The target is a DUF4183 domain-containing protein from Bacillales, possibly represented here by just one domain. Its binding site lies mostly on strands, where hydrophobic side chains mix with polar ones.

Target sequence: MAEKTFVNNSPATLQMTIFIRQGNEPFNQDGTVSFTLNPGESLLVSFGDPQNMFLNGLLLFTIFNGDLYSKIQFVTVASSELDNLLNINNTITITKTNTDYVISGSNV

Starting nanobody: QVQLQESGGGLVQAGGSLRLSCAASGNTSDLAALGWYRQAPGKEREFVAAIQIFGITLYADSVKGRFTISRDNAKNTVYLQMNSLKPEDTAVYYCASSNGDYWGQGTQVTVSS

Numbering is sequential along each chain rather than by an antibody scheme. All structures and effects on binding are computed predictions, not laboratory measurements.

Initially, the nanobody's CDR2 covers the target's T17, F19, L59 and F61, CDR3 runs along target residues 68 to 70, and the framework reaches I63, D67 and L68. Every replacement is made in the binder's working design, the best sequence so far.

## A32T

The A32T variant is predicted to associate more readily than the starting design. In CDR1, alanine only grazes the target's L59 and S70. Threonine rests against L59 and I72 and hydrogen-bonds to S70, so its methyl and hydroxyl groups appear to suit this mixed patch. A32T enters the working design.

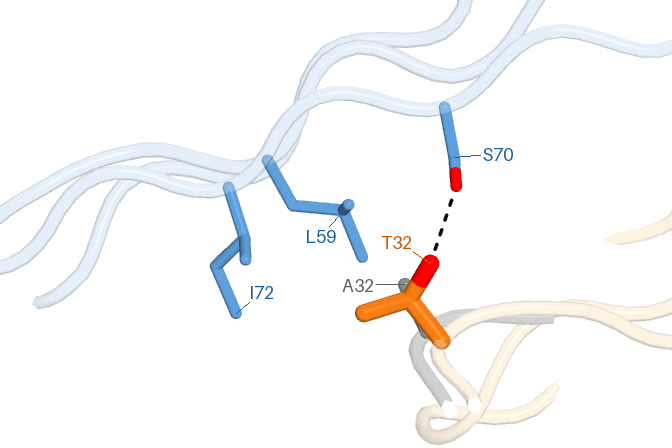
A32T beside the target's L59, S70 and I72, with the old side chain gray, the new one orange and target residues blue. Here and below, any dashes link polar atoms that lie close in one sampled model; the description keeps to bonds found in a majority of the models.

## A33W and L58Y

The predicted effect of A33W with L58Y is strongly detrimental. The binder's A33 in CDR1 and L58 in CDR2 both lie against the target's F61, and the variant cannot be placed reliably. Added aromatic bulk may crowd F61, though either replacement could be responsible.

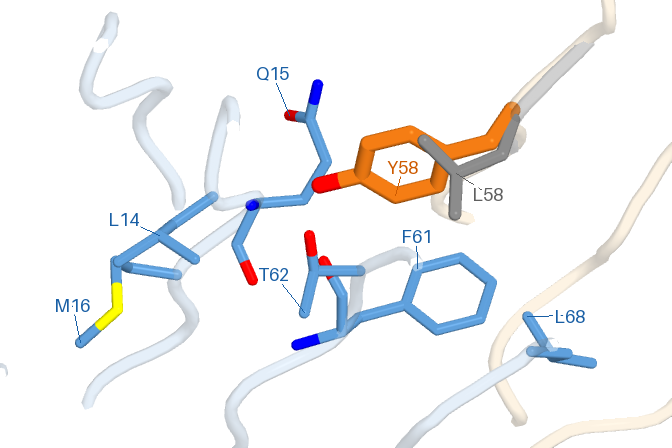
L58Y, overlaid on the earlier pose, near the target's Q15, F61 and T62.

## I53L and F54L

With I53L and F54L, modelled binding is much weaker than in the working design. In CDR2, I53 brushes the target's L59, while F54 covers its T17, F19, T32 and L59. Both replacements remain hydrophobic, yet no dependable complex emerges, so the contacts leave the loss unexplained.

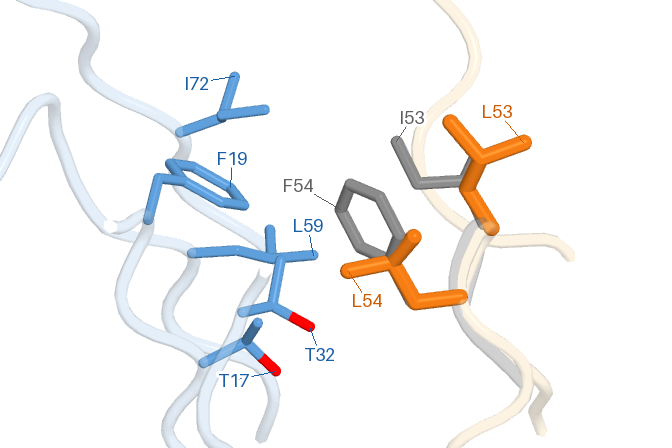
I53L and F54L, overlaid on the earlier pose, near the target's T17, F19 and L59.

## G35S and F54H

G35S with F54H is predicted to be highly unfavorable for binding. Serine adds a side chain where CDR1 just reaches the target's L68, and histidine brings a polar ring toward its hydrophobic F19 and L59. Either could be costly, but the variant's placement is too uncertain to tell.

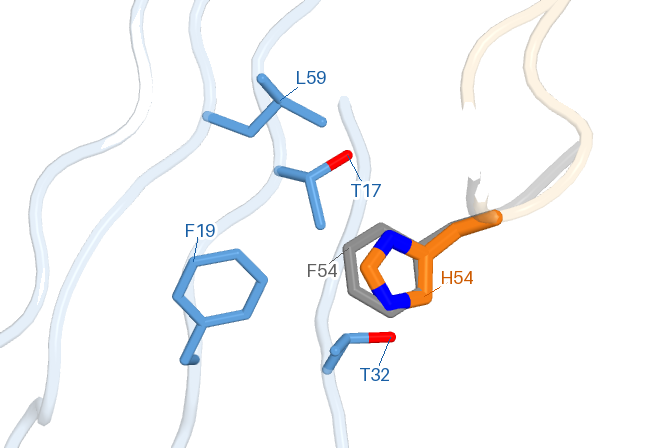
F54H, overlaid on the earlier pose, near the target's T17, F19 and L59.

## L58I and S98N

The variant carrying L58I and S98N is expected to associate far more readily. Isoleucine keeps leucine's contacts with the target's Q15, F61 and T62 and adds I63. In CDR3, asparagine still touches the target's S70 but gives up serine's hydrogen bond to it and the contacts with L68 and Y69.

Elsewhere, the binder's T32 and Y37 gain hydrogen bonds to the target backbone at S70 and G66, respectively. The benefit may therefore be spread across the interface. Both replacements are carried forward.

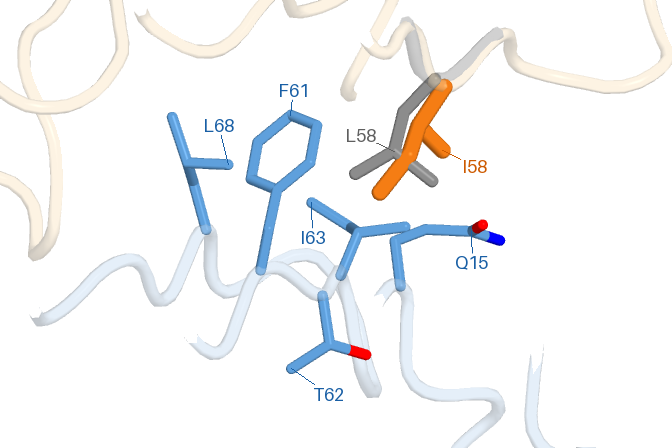
L58I beside the target's Q15, F61, T62 and I63.

## Q52K

The computed effect of Q52K on binding is severely detrimental. This CDR2 glutamine hydrogen-bonds to the target's T17 and lies over L59 and F61. With lysine, no reliable arrangement is found, plausibly because a long, charged side chain is ill suited to those hydrophobic neighbors.

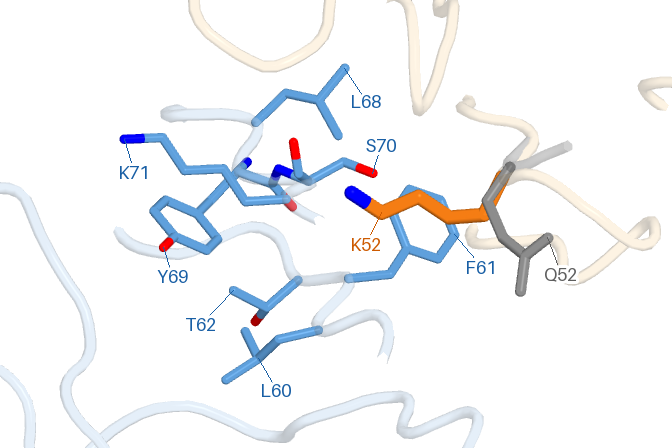
Q52K, overlaid on the earlier pose, with the target's F61, L68 and S70.

## T32Y and F54M

The T32Y and F54M variant is predicted to bind much less strongly, and its position on the target is unresolved. Tyrosine is probably too long to reproduce the binder threonine's hydrogen bonds to the target's S70. Methionine also replaces the ring resting on F19 and L59, so the cause remains ambiguous.

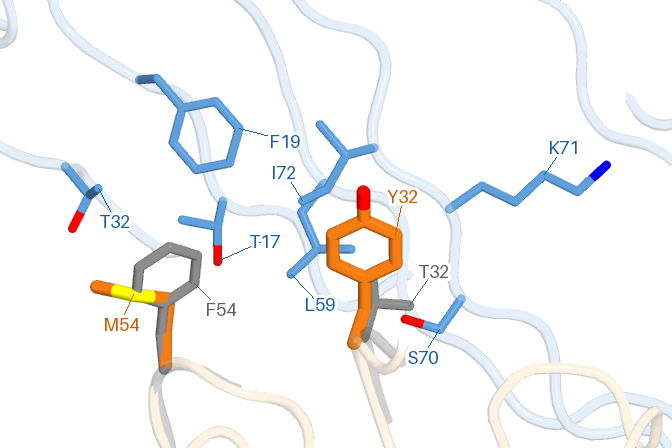
T32Y and F54M, overlaid on the earlier pose, near the target's F19, L59 and S70.

## S97N and G100S

S97N with G100S is modelled as unfavorable for binding. Both CDR3 positions only skim the target's L68, before and after, and the binder's N98 even gains a hydrogen bond to the S70 backbone. The contacts do not explain the decline, and the working design stands.

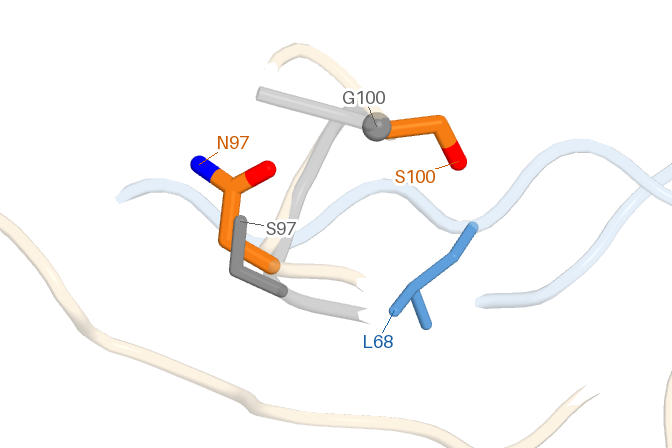
S97N and G100S beside the target's L68.

## Q52L and N99D

The variant with Q52L and N99D is predicted to associate far less readily, with no trustworthy placement. Leucine cannot make the binder glutamine's hydrogen bond to the target's T17. In CDR3, N99 hydrogen-bonds to the target backbone at L68 and S70, and aspartate exchanges its donor amide for a negative charge. Either change might contribute.

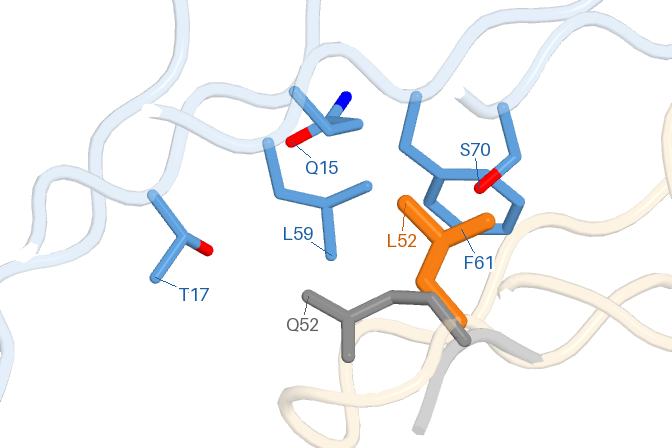
Q52L, overlaid on the earlier pose, near the target's T17, L59 and F61.

## I53K

The expected effect of I53K on binding is strongly detrimental. The isoleucine makes only glancing contact with the target's L59 and I72, yet lysine leaves the complex unresolved. Since the earlier variant containing I53L also fared poorly, isoleucine's particular shape may support CDR2.

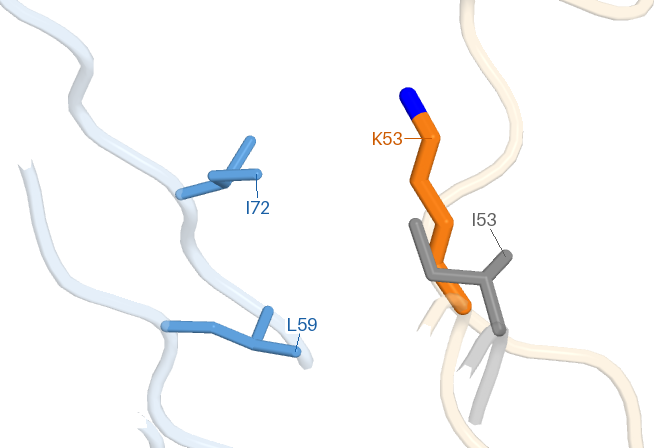
I53K near the target's L59 and I72.

## I58L and N99K

With I58L and N99K, the nanobody is predicted to bind less strongly. Leucine touches the same target residues as isoleucine. Lysine retains the main-chain pairing with the target's L68 and the contact with Y69, but loses the hydrogen bond to the S70 backbone, which the binder's N98 now engages. That exchange may be inadequate, although a cost from leucine cannot be excluded.

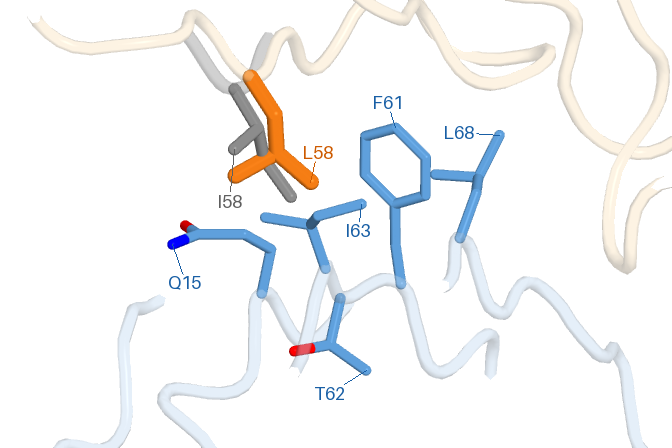
I58L beside the target's Q15, F61, T62 and I63.

## Q52N and F54L

Q52N with F54L is computed to be favorable for binding. The shorter asparagine stays against the target's F61 but relinquishes L59 and the hydrogen bond to T17, so that bond is evidently dispensable. Leucine keeps F19 and L59 and picks up T17, suggesting that the smaller pair fits well together. F54L fared badly alongside I53L, so its context seems to matter. Both replacements join the working design.

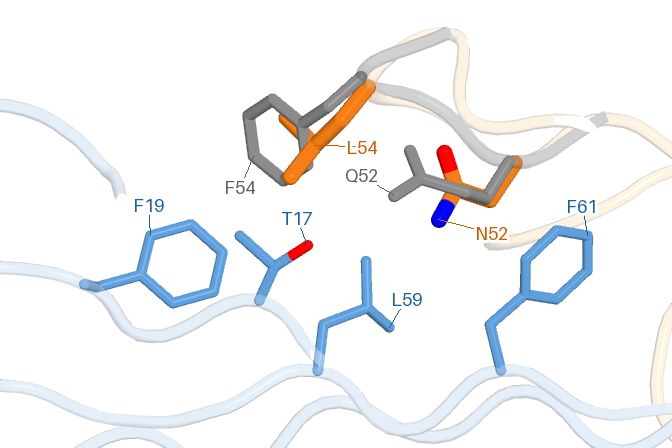
Q52N and F54L beside the target's T17, F19, L59 and F61.

## N52I and A96L

The variant bearing N52I and A96L is predicted to associate much less readily, and it adopts a different pose. Binder position 52 leaves the target's F61 for F74. Position 96 in CDR3, formerly just within reach of L68, now meets L59, F61 and I72. These new hydrophobic contacts apparently cannot compensate for the original fit.

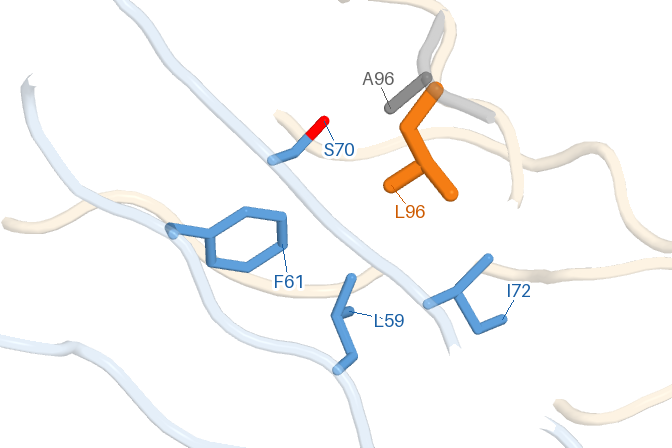
A96L, with the old binder laid onto the new pose, near the target's L59, F61 and I72.

## N52S and I56L

The modelled effect of N52S with I56L is heavily detrimental. Serine still touches the target's F61, and leucine, also in CDR2, retains Q15 and F61. Unchanged partners offer no explanation, though finer details of shape may matter.

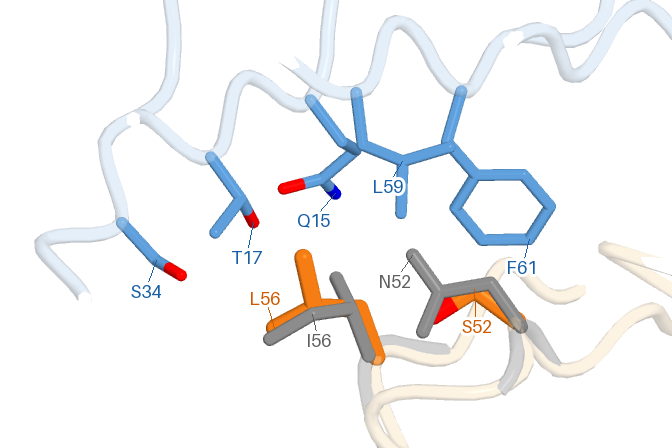
N52S and I56L beside the target's Q15, T17 and F61.

## N52I and I58S

The N52I and I58S variant is expected to bind far less strongly and has no well-defined pose. Isoleucine puts a branched side chain beside the target's F61, while serine removes much of the hydrophobic surface covering F61 through I63. Their separate costs are unknown.

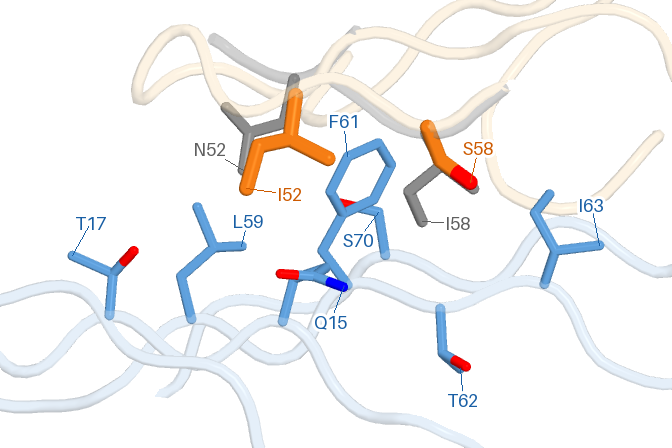
N52I and I58S, overlaid on the earlier pose, near the target's F61, T62 and I63.

## T32G and N99F

T32G with N99F is predicted to be very unfavorable for binding. Glycine loses threonine's hydrogen bonds to the target's S70. Phenylalanine keeps the main-chain pairing with L68 and touches Y69, but loses the bond to the S70 backbone. The binder's Y37 also releases the L68 backbone. New contacts from the binder's A33 to L68 and N98 to S70 seem unable to replace this network.

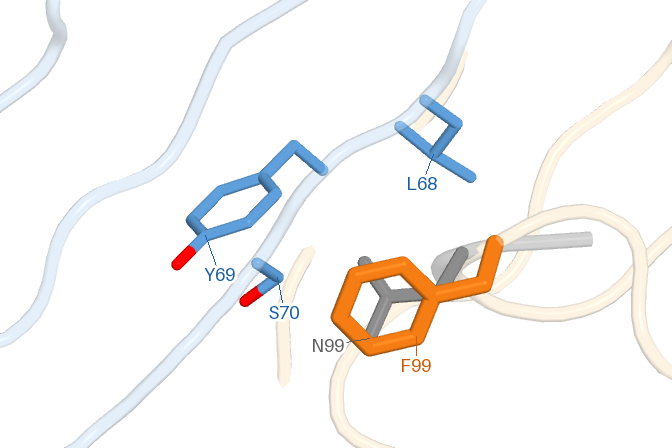
N99F beside the target's L68, Y69 and S70.

## L34M and N98Q

The variant with L34M and N98Q is predicted to associate about as readily as the working design. Methionine in CDR1, like leucine, hardly reaches the target's L68, and glutamine preserves the amide and the contact with S70. These conservative replacements appear tolerated but are not retained.

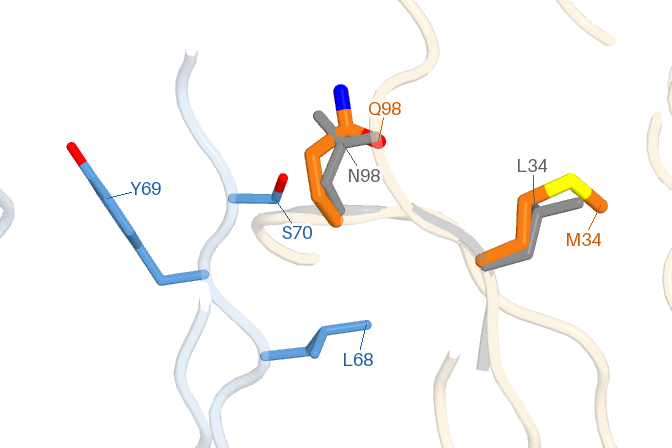
L34M and N98Q near the target's L68, Y69 and S70.

## A33Y and N99V

The computed effect of A33Y with N99V is strongly detrimental, and the variant cannot be positioned reliably. Tyrosine may crowd the target's F61, as suspected for tryptophan at this position. Valine lacks the amide that probably secures the S70 backbone, so either could account for the loss.

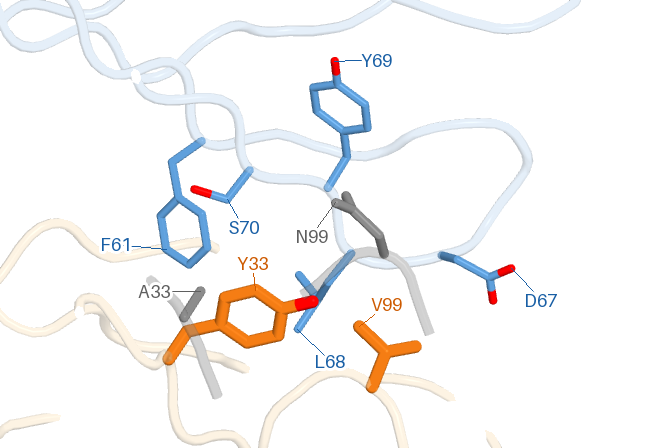
A33Y and N99V, overlaid on the earlier pose, near the target's F61, L68 and S70.

## What the predictions favor

The best design combines A32T, Q52N, F54L, L58I and S98N. Its interface is modelled with confidence, and its predicted binding is far better than that of the starting nanobody.

Final sequence: QVQLQESGGGLVQAGGSLRLSCAASGNTSDLTALGWYRQAPGKEREFVAAINILGITIYADSVKGRFTISRDNAKNTVYLQMNSLKPEDTAVYYCASNNGDYWGQGTQVTVSS

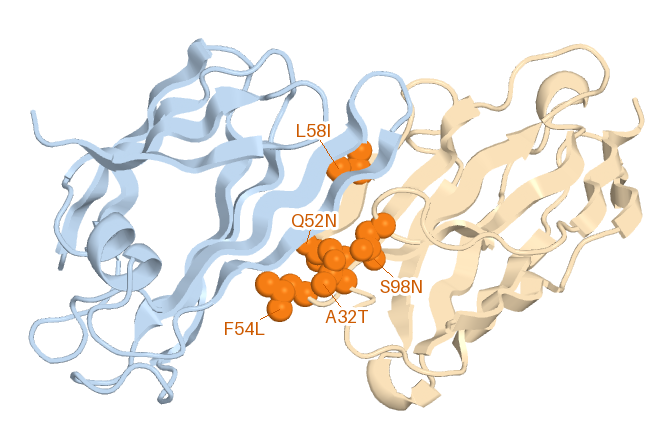
The whole final complex, with the target pale blue, the binder pale orange and side chains differing from the start as orange spheres.

The predictions favor compact side chains around the target's F61: the binder's A33, A50 and N52, with hydrophobic I56 and I58 alongside. The binder's L54, paired with N52, covers the target's T17, F19 and L59, while framework F47 meets I63.

Along target residues 66 to 70, they favor hydrogen-bonding groups. The binder's T32 engages S70, Y37 reaches the backbone at G66 and L68, and N99 holds the backbone at L68 and S70. Binder position 98 appears to accept either asparagine or glutamine.

The clearest things to avoid are lysines at binder positions 52 and 53, each predicted to be very damaging alone. Evidence from paired replacements also cautions against large aromatics at 32 or 33, leucine or isoleucine at 52, and giving up N99. Around F61, even conservative changes can carry a large predicted cost, so shape appears to matter as well as hydrophobicity.